# Side-chain replacements in a minibinder against a DUF3240 protein

The target was a DUF3240 domain-containing protein from Emcibacteraceae.

Target sequence: MSLCLLTVITPVTLEDTFVDWLMDHSQIDGFTSIPVSGHGASESRMTLAERVSARSRRVMFQLHLEQAAAEQVLADIKSGFAGTDLHYVLSPILEAGHLEQND

Starting binder: MELTEEEIRRVAEAAVEIASEVLGERYRLVRIEGVELLGRTSKVSMRLRSDSGEVVRANAMVRRENGELKIKYLRVEFEN

This is the structural model for those sequences.
């Protein structure tokens, strides 16, 4: 049984729609998001006016899922959000933990 | 869904732990800034501060599952 990290980066304009979709998906136990800046390749193509606007802003979502659930959730995302500007990475988790000592 | 004061405190404690794990630094609760009732979901808004002085706003979307409160979604945003 393998754990995966599914990372999805959305435009800010899709954030609320994507949150609602994730909240209603039965295979998703919980998820976290952090607003991030789109300074990468997207910014290199933007005008100065676009760089001042919020259009380059993104939201990064992180989901920790078992592999079968992650594959299904990703397939459902591909189906439900086809043609949208979403980026995803599905990563195996080789090890996760805390370095806190047990008492 | 309504939350008692103790339940709100427990949500805040869990949110602090999740935020600290996600951000890789220890955070503490500064204050609860609001609670909004959204049907089956409650939104608990709070301000957190790290040991290095970083401040974040955290919004926890909470549901009751099998009689147990669970944070279904945590949004963490850096302030400034």
């Amino acid at each position: 049984m393998s754990l995966c990290l599914l990372t999805v980066i959305t435009p800010v304009t899709l954030e609320d729609t994507f949150v609602d979709w994730l909240m209603d998906h039965s295979q998703i136990d919980g998820f976290t998001s952090i607003p991030v800046s789109g300074h990468g390749a997207s910014e290199s193509r933007m005008t100065l006016a676009e760089r001042v606007s919020a259009r380059s802003r993104r939201v990064m979502f992180q989901l920790h899922l078992e592999q079968a659930a992650a594959e299904q959730v990703l397939a459902d995302i591909k189906s439900g959000f086809a043609g949208t500007d979403l980026h995803y990475v599905l990563s195996p988790i080789l090890e996760a933990g805390h370095l806190e000592q047990n008492d | 869904m309504e939350l008692t004061e103790e339940e709100i405190r427990r949500v805040a404690e869990a949110a602090v732990e999740i935020a600290s794990e996600v951000l890789g630094e220890r955070y503490r609760l500064v204050r609860i800034e609001g609670v909004e009732l959204l049907g089956r979901t409650s939104k608990v808004s709070m301000r957190l501060r790290s040991d290095s002085g970083e401040v974040v706003r955290a919004n926890a979307m909470v549901r009751r599952e099998n009689g147990e409160l669970k944070i279904k979604y945590l949004r963490v945003e850096f302030e400034n």

All structures and binding effects described here were computed, and none has been tested experimentally.

1. The candidate carrying p.Lys72Arg and p.Leu74Ala was predicted to be a far poorer binder than the starting design, the initial reference. Binder Lys72 had packed against target Met23 and hydrogen-bonded to the backbone of Ile28 and Asp29. Both replaced residues, in the binder's fourth strand, had also paired with the target's main chain, Lys72 at Phe31 and Leu74 at Phe31 and Ser33. No reliable binding mode remained, perhaps because this pairing was disturbed.

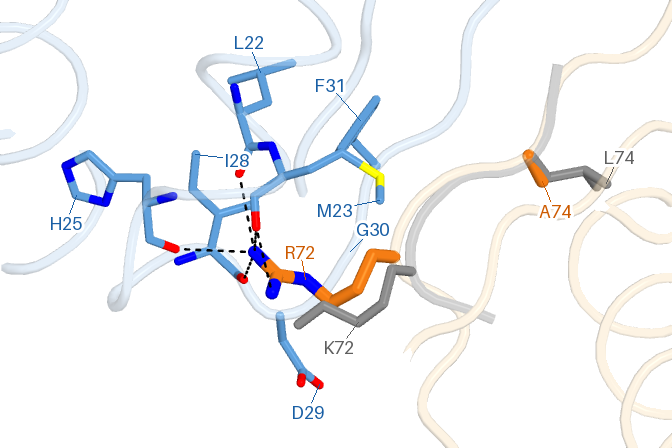
Replacements p.Lys72Arg and p.Leu74Ala near target Met23, Ile28, Asp29 and Phe31, with old side chains gray, new ones orange and target residues blue. The close-ups each come from a single predicted structure, whose polar contacts are dashed; only those that persist from model to model count as bonds in the text.

2. Together, p.Val22Leu and p.Leu23Glu made the binder bind worse in the prediction. In its first helix, Val22 had rested against target Thr32, while Leu23 only grazed Ile34. The candidate could not be placed with confidence. Extra bulk at the first site or a charge beside a nonpolar residue at the second might have been responsible.

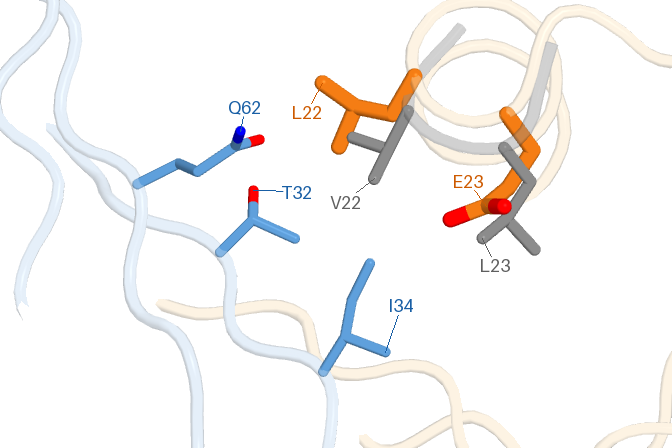
Replacements p.Val22Leu and p.Leu23Glu, laid onto the earlier pose beside target Thr32 and Ile34.

3. With p.Arg63Asp, p.Tyr73Phe and p.Arg75Met, the modeled complex weakened. Binder Arg63, in the third strand, had hydrogen-bonded to the target's Met23 backbone. In the fourth, Tyr73 had hydrogen-bonded to target Ser33 while packing around Val19 and Phe31, and Arg75 had formed a salt bridge with Glu15. Stripped of these polar groups, the binder docked differently: Phe73 met target Pro11, Leu14, Thr47 and Thr84, and Met75 met Arg45, Thr84 and Asp85.

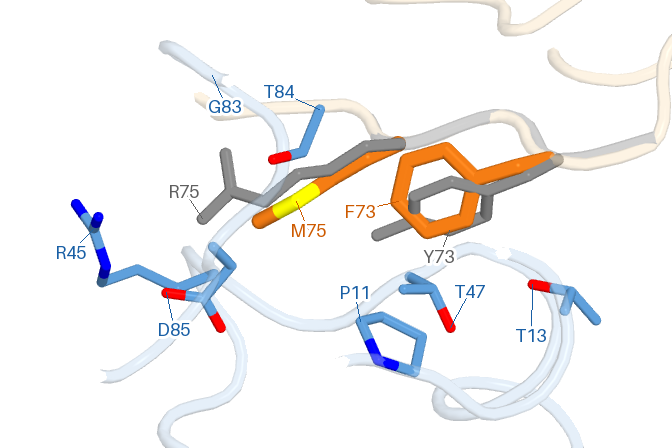
Replacements p.Tyr73Phe and p.Arg75Met, with the old binder laid onto the new pose near target Pro11, Arg45, Thr47 and Thr84.

4. For p.Ile18Leu with p.Glu77Ala, predicted binding fell sharply. Binder Ile18, in the first helix, had only brushed target Thr32, and Glu77 had lain against Pro35. The candidate had no dependable pose, a larger effect than these modest contacts explained.

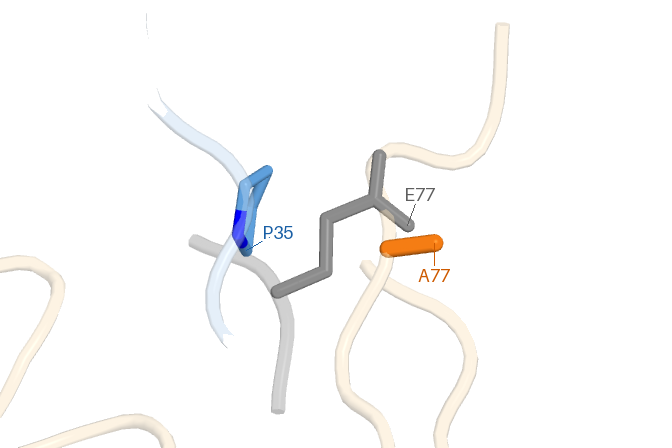
Replacement p.Glu77Ala beside target Pro35.

5. The p.Val22His and p.Leu23Met candidate behaved as a weaker binder in the model. Again, the helix positions facing target Thr32 and Ile34 were altered together, and no clear docking emerged. Both this pair and the earlier one enlarged binder Val22, suggesting limited room there, although neither isolated that effect.

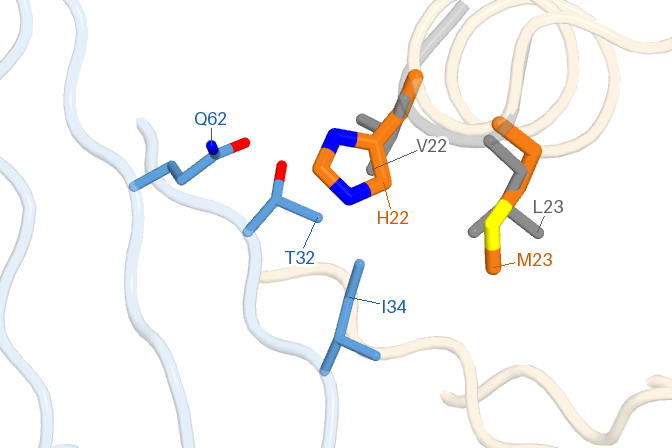
Replacements p.Val22His and p.Leu23Met, laid onto the earlier pose beside target Thr32 and Ile34.

6. The combination of p.Val76Ile and p.Glu79Leu was predicted to make the binder bind better, and it became the reference. Binder Ile76 kept the main-chain bond to target Ser33 and added packing against Ile34, plausibly because isoleucine extends valine while retaining its strand-friendly branching. Leu79, in a loop, made no steady contact. Target Pro35 exchanged binder Arg75 and Glu77 for Phe78, and binder Tyr73 lost touch with target Phe61.

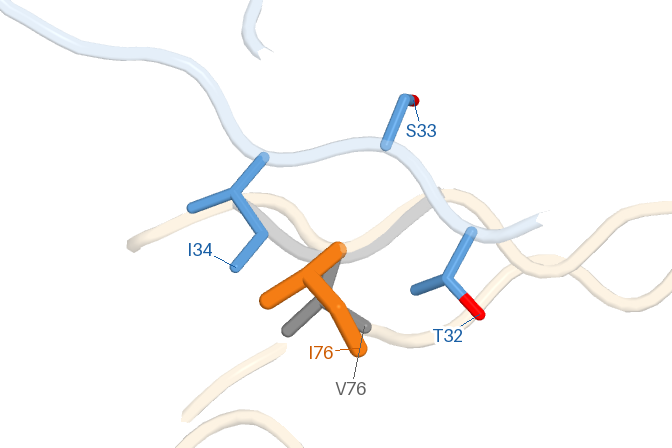
Replacement p.Val76Ile beside target Thr32, Ser33 and Ile34.

7. Owing to p.Tyr73Lys and p.Ile76Tyr, the computed complex weakened severely. Binder Tyr73 had packed against target Val19 and Phe31 and hydrogen-bonded to Ser33, while Ile76 had lain against Ile34. No trustworthy pose survived. A flexible, charged lysine probably suited the nonpolar patch poorly, and tyrosine may have crowded position 76.

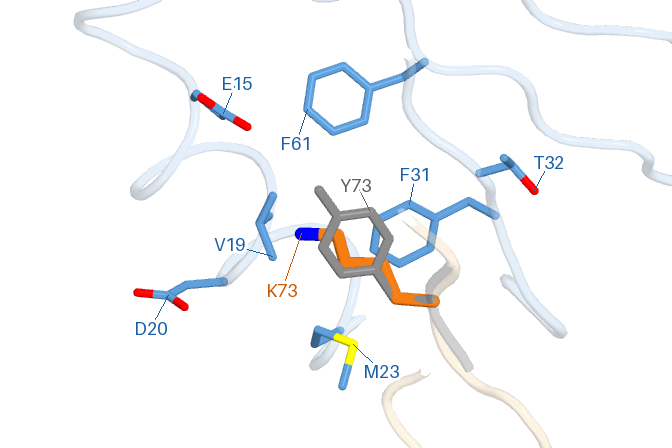
Replacement p.Tyr73Lys, laid onto the earlier pose near target Glu15, Val19, Met23 and Phe31.

8. Predicted binding decreased with p.Leu23Arg and p.Thr41Val. Binder Arg23 skimmed target Ile34 just as leucine had. Val41, in the second strand, came marginally within reach of target Met23, and binder Ile76 gained packing on Thr32. These small shifts did not account for the decline.

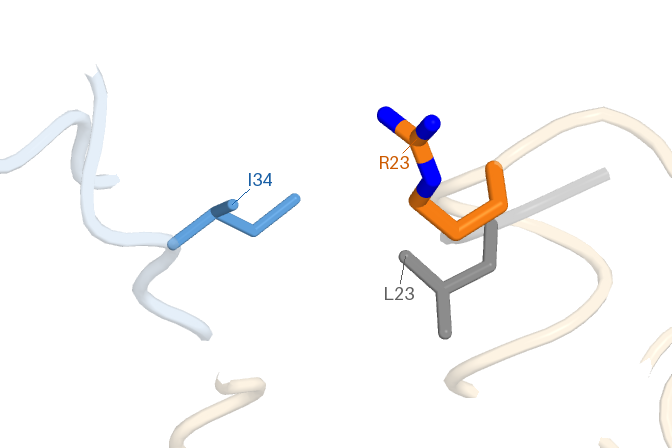
Replacement p.Leu23Arg beside target Ile34.

9. The candidate with p.Lys70Arg, p.Tyr73Leu and p.Phe78Trp was modeled as a badly compromised binder. Along the fourth strand, Lys70 had formed a salt bridge with target Asp29, Tyr73 had hydrogen-bonded to Ser33, and Phe78 had packed on Pro35. The binder could no longer be positioned reliably. Leucine offered neither a ring nor a side-chain hydrogen bond, but the other replacements may also have contributed.

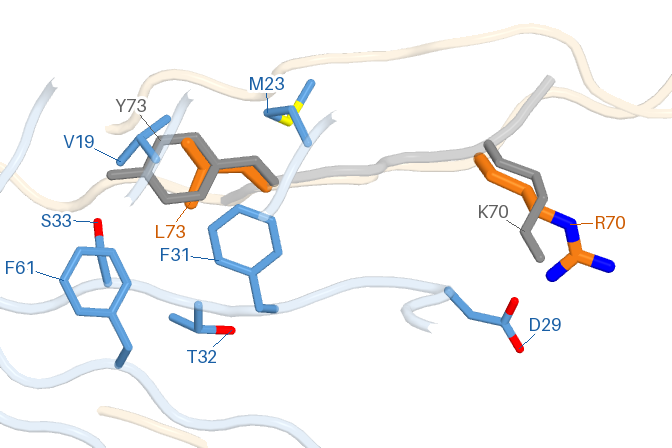
Replacements p.Tyr73Leu and p.Lys70Arg near target Val19, Asp29, Phe31 and Ser33.

10. Introducing p.Arg63His and p.Tyr73His improved predicted binding, and both were carried into the new reference. Binder His73 preserved packing on target Val19 and Phe31 and the hydrogen bond to Ser33, so a smaller polar ring apparently sufficed. His63 lost arginine's backbone bond and scarcely reached target Met23. Binder Lys70, Arg75 and Ile76 gained packing on Asp29, Pro35 and Thr32, respectively, while Val22 and Ile76 lost theirs on Ile34, and Phe78 left Pro35. The gain could not be assigned to either replacement.

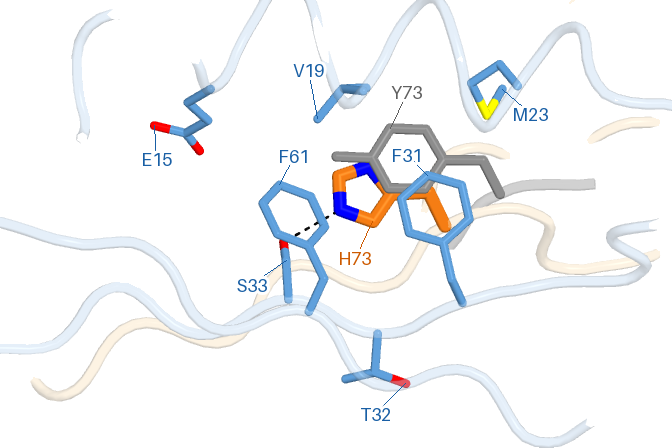
Replacement p.Tyr73His near target Val19, Phe31 and Ser33.

11. With p.Ile18Lys and p.Phe78Leu, the complex was expected to be much weaker. Binder Ile18 had been at the fringe of target Thr32, and Phe78 had by now settled against Ile34. No convincing pose was found. Losing the aromatic surface could have mattered, as could putting a charge at a nonpolar helix position.

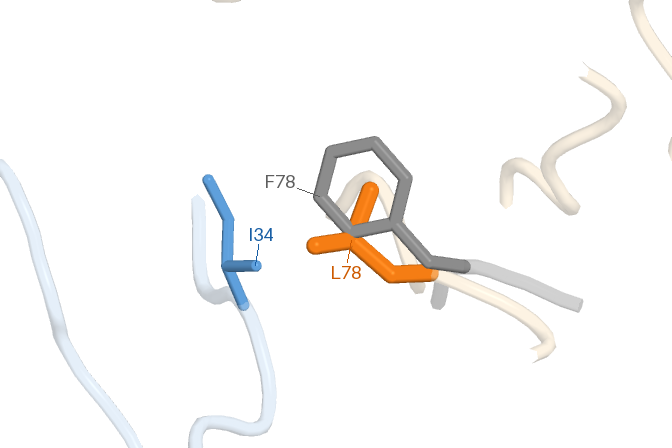
Replacement p.Phe78Leu, laid onto the earlier pose beside target Ile34.

12. A large drop in computed binding followed p.Ile18Leu, p.Leu23Met and p.Arg75Val. The two helix residues had made only glancing contact, whereas binder Arg75 had paired with target Glu15 and packed on Pro35. The docking became uncertain. Valine could not supply the salt bridge, although both helix replacements had also appeared in earlier candidates that lost their pose.

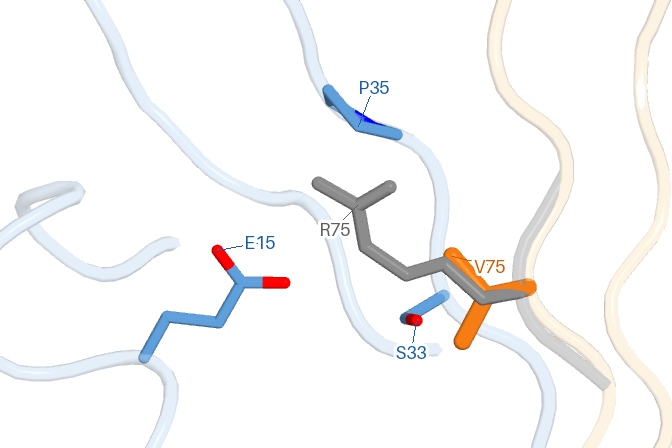
Replacement p.Arg75Val, laid onto the earlier pose near target Glu15 and Pro35.

13. The p.His63Leu and p.His73Tyr candidate was a poorer predicted binder than the reference. Binder Leu63 lost even histidine's slight contact with target Met23. Tyr73 retained the Val19 and Phe31 packing and the Ser33 hydrogen bond, and also packed on Ser33. Histidine may have fitted position 73 better, or leucine may have suited position 63 less well.

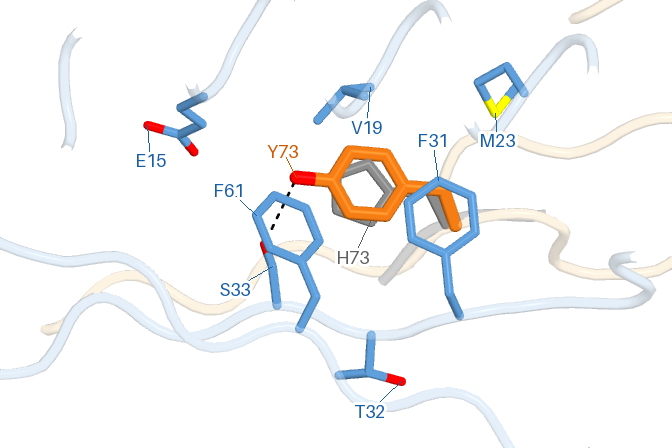
Replacement p.His73Tyr near target Val19, Phe31 and Ser33.

14. In the model, p.Met61Val and p.Lys72Ser made the binder bind worse. Binder Val61, in the third strand, stayed at the margin of target Met23. Ser72 kept the Met23 packing and main-chain pairing with Phe31 but lost the bonds to the Ile28 and Asp29 backbone. Binder Lys70 also lost its packing and salt bridge with Asp29. Lysine's reach at position 72 therefore seemed to help hold this target loop.

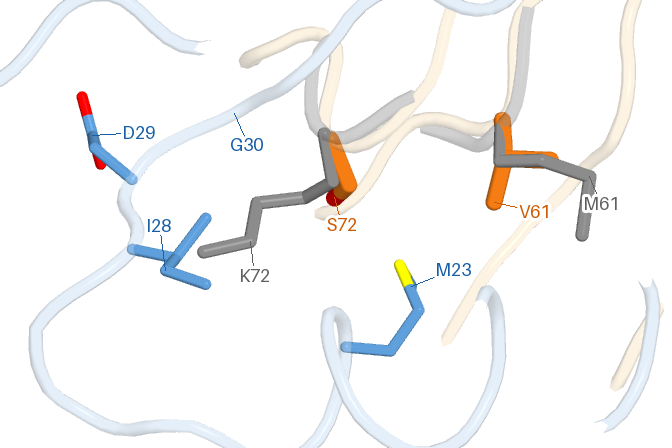
Replacements p.Lys72Ser and p.Met61Val near target Met23, Ile28 and Asp29.

15. Under p.Glu21Lys, p.His73Tyr and p.Phe78Tyr, the predicted complex weakened greatly. Binder residue 21 made no lasting contact either way, Tyr73 kept the Ser33 hydrogen bond, and Tyr78 packed on target Pro35 as well as Ile34. Binder Arg26 gained a salt bridge with target Glu100, and Val22 and Leu74 gained packing on Ile34 and Thr32, respectively. Arg75 lost its packing on Pro35, and Ile76 on Thr32. The contacts offered no clear reason for so large a decline.

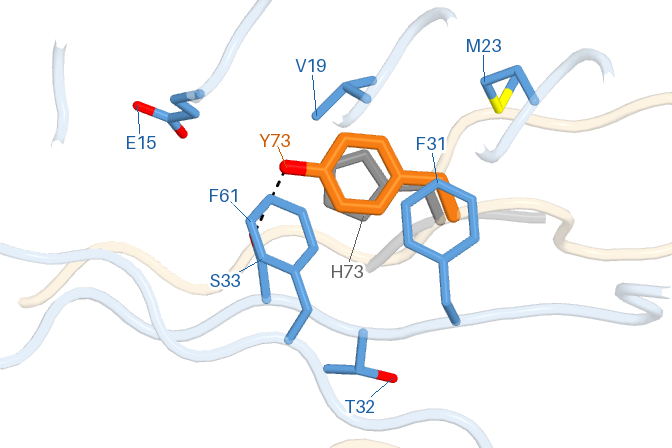
Replacement p.His73Tyr near target Glu15, Val19, Phe31 and Ser33.

16. Predicted binding increased with p.Glu5Asp, p.Val55Leu and p.His63Arg, and this candidate became the reference. Positions 5 and 55, in the binder's first helix and third strand, made no steady target contact before or after. The restored Arg63 regained its hydrogen bond to the target's Met23 backbone and now also formed a salt bridge with Asp24, while binder Lys70 lost its packing on Asp29. Arginine's length and charge offered the likeliest explanation, though its effect was not isolated.

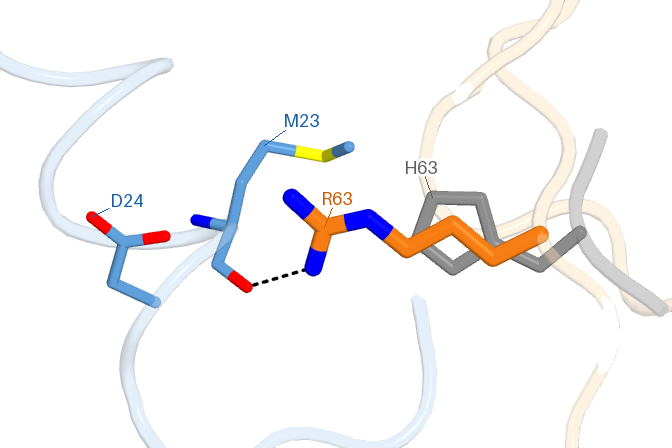
Replacement p.His63Arg beside target Met23 and Asp24.

That last candidate was the best overall, with a confidently modeled interface and far better predicted binding than the start. Its net changes were p.Glu5Asp, p.Val55Leu, p.Tyr73His, p.Val76Ile and p.Glu79Leu.

Final binder: MELTDEEIRRVAEAAVEIASEVLGERYRLVRIEGVELLGRTSKVSMRLRSDSGELVRANAMVRRENGELKIKHLRIEFLN

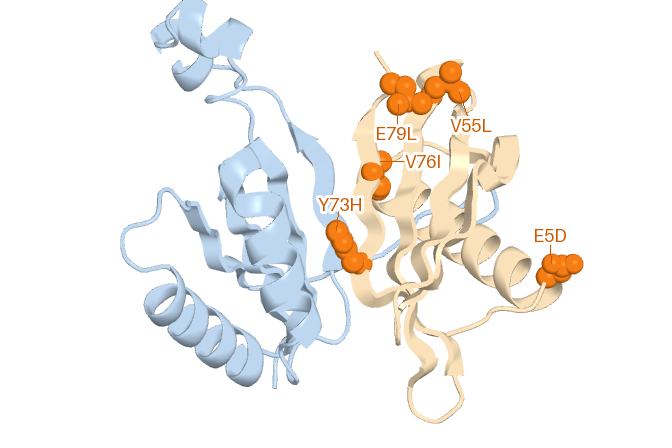
The final complex, with the target pale blue, the binder pale orange and side chains differing from the start as orange spheres.

For this target, the predictions favored a binder strand whose main chain, at positions 72, 74 and 76, paired with target Phe31 and Ser33. Position 73 suited a hydrogen-bonding ring, histidine in the best design, covering target Val19 and Phe31 and bonding to Ser33. Long, positively charged binder side chains surrounded this core: Arg63 for target Asp24 and the Met23 backbone, Lys70 for Asp29, Lys72 for the Ile28 and Asp29 backbone, and Arg75 for Glu15. Nonpolar Val22 and Phe78 covered target Thr32 and Ile34, with a branched isoleucine at 76 and Glu77 against Pro35.

The predictions argued against shortening the basic side chains at 72 and 75, putting phenylalanine, leucine or lysine at 73, enlarging Val22, or altering binder Ile18, Leu23 or Phe78. Because every candidate combined replacements, these preferences remained inferences rather than proven single-residue effects.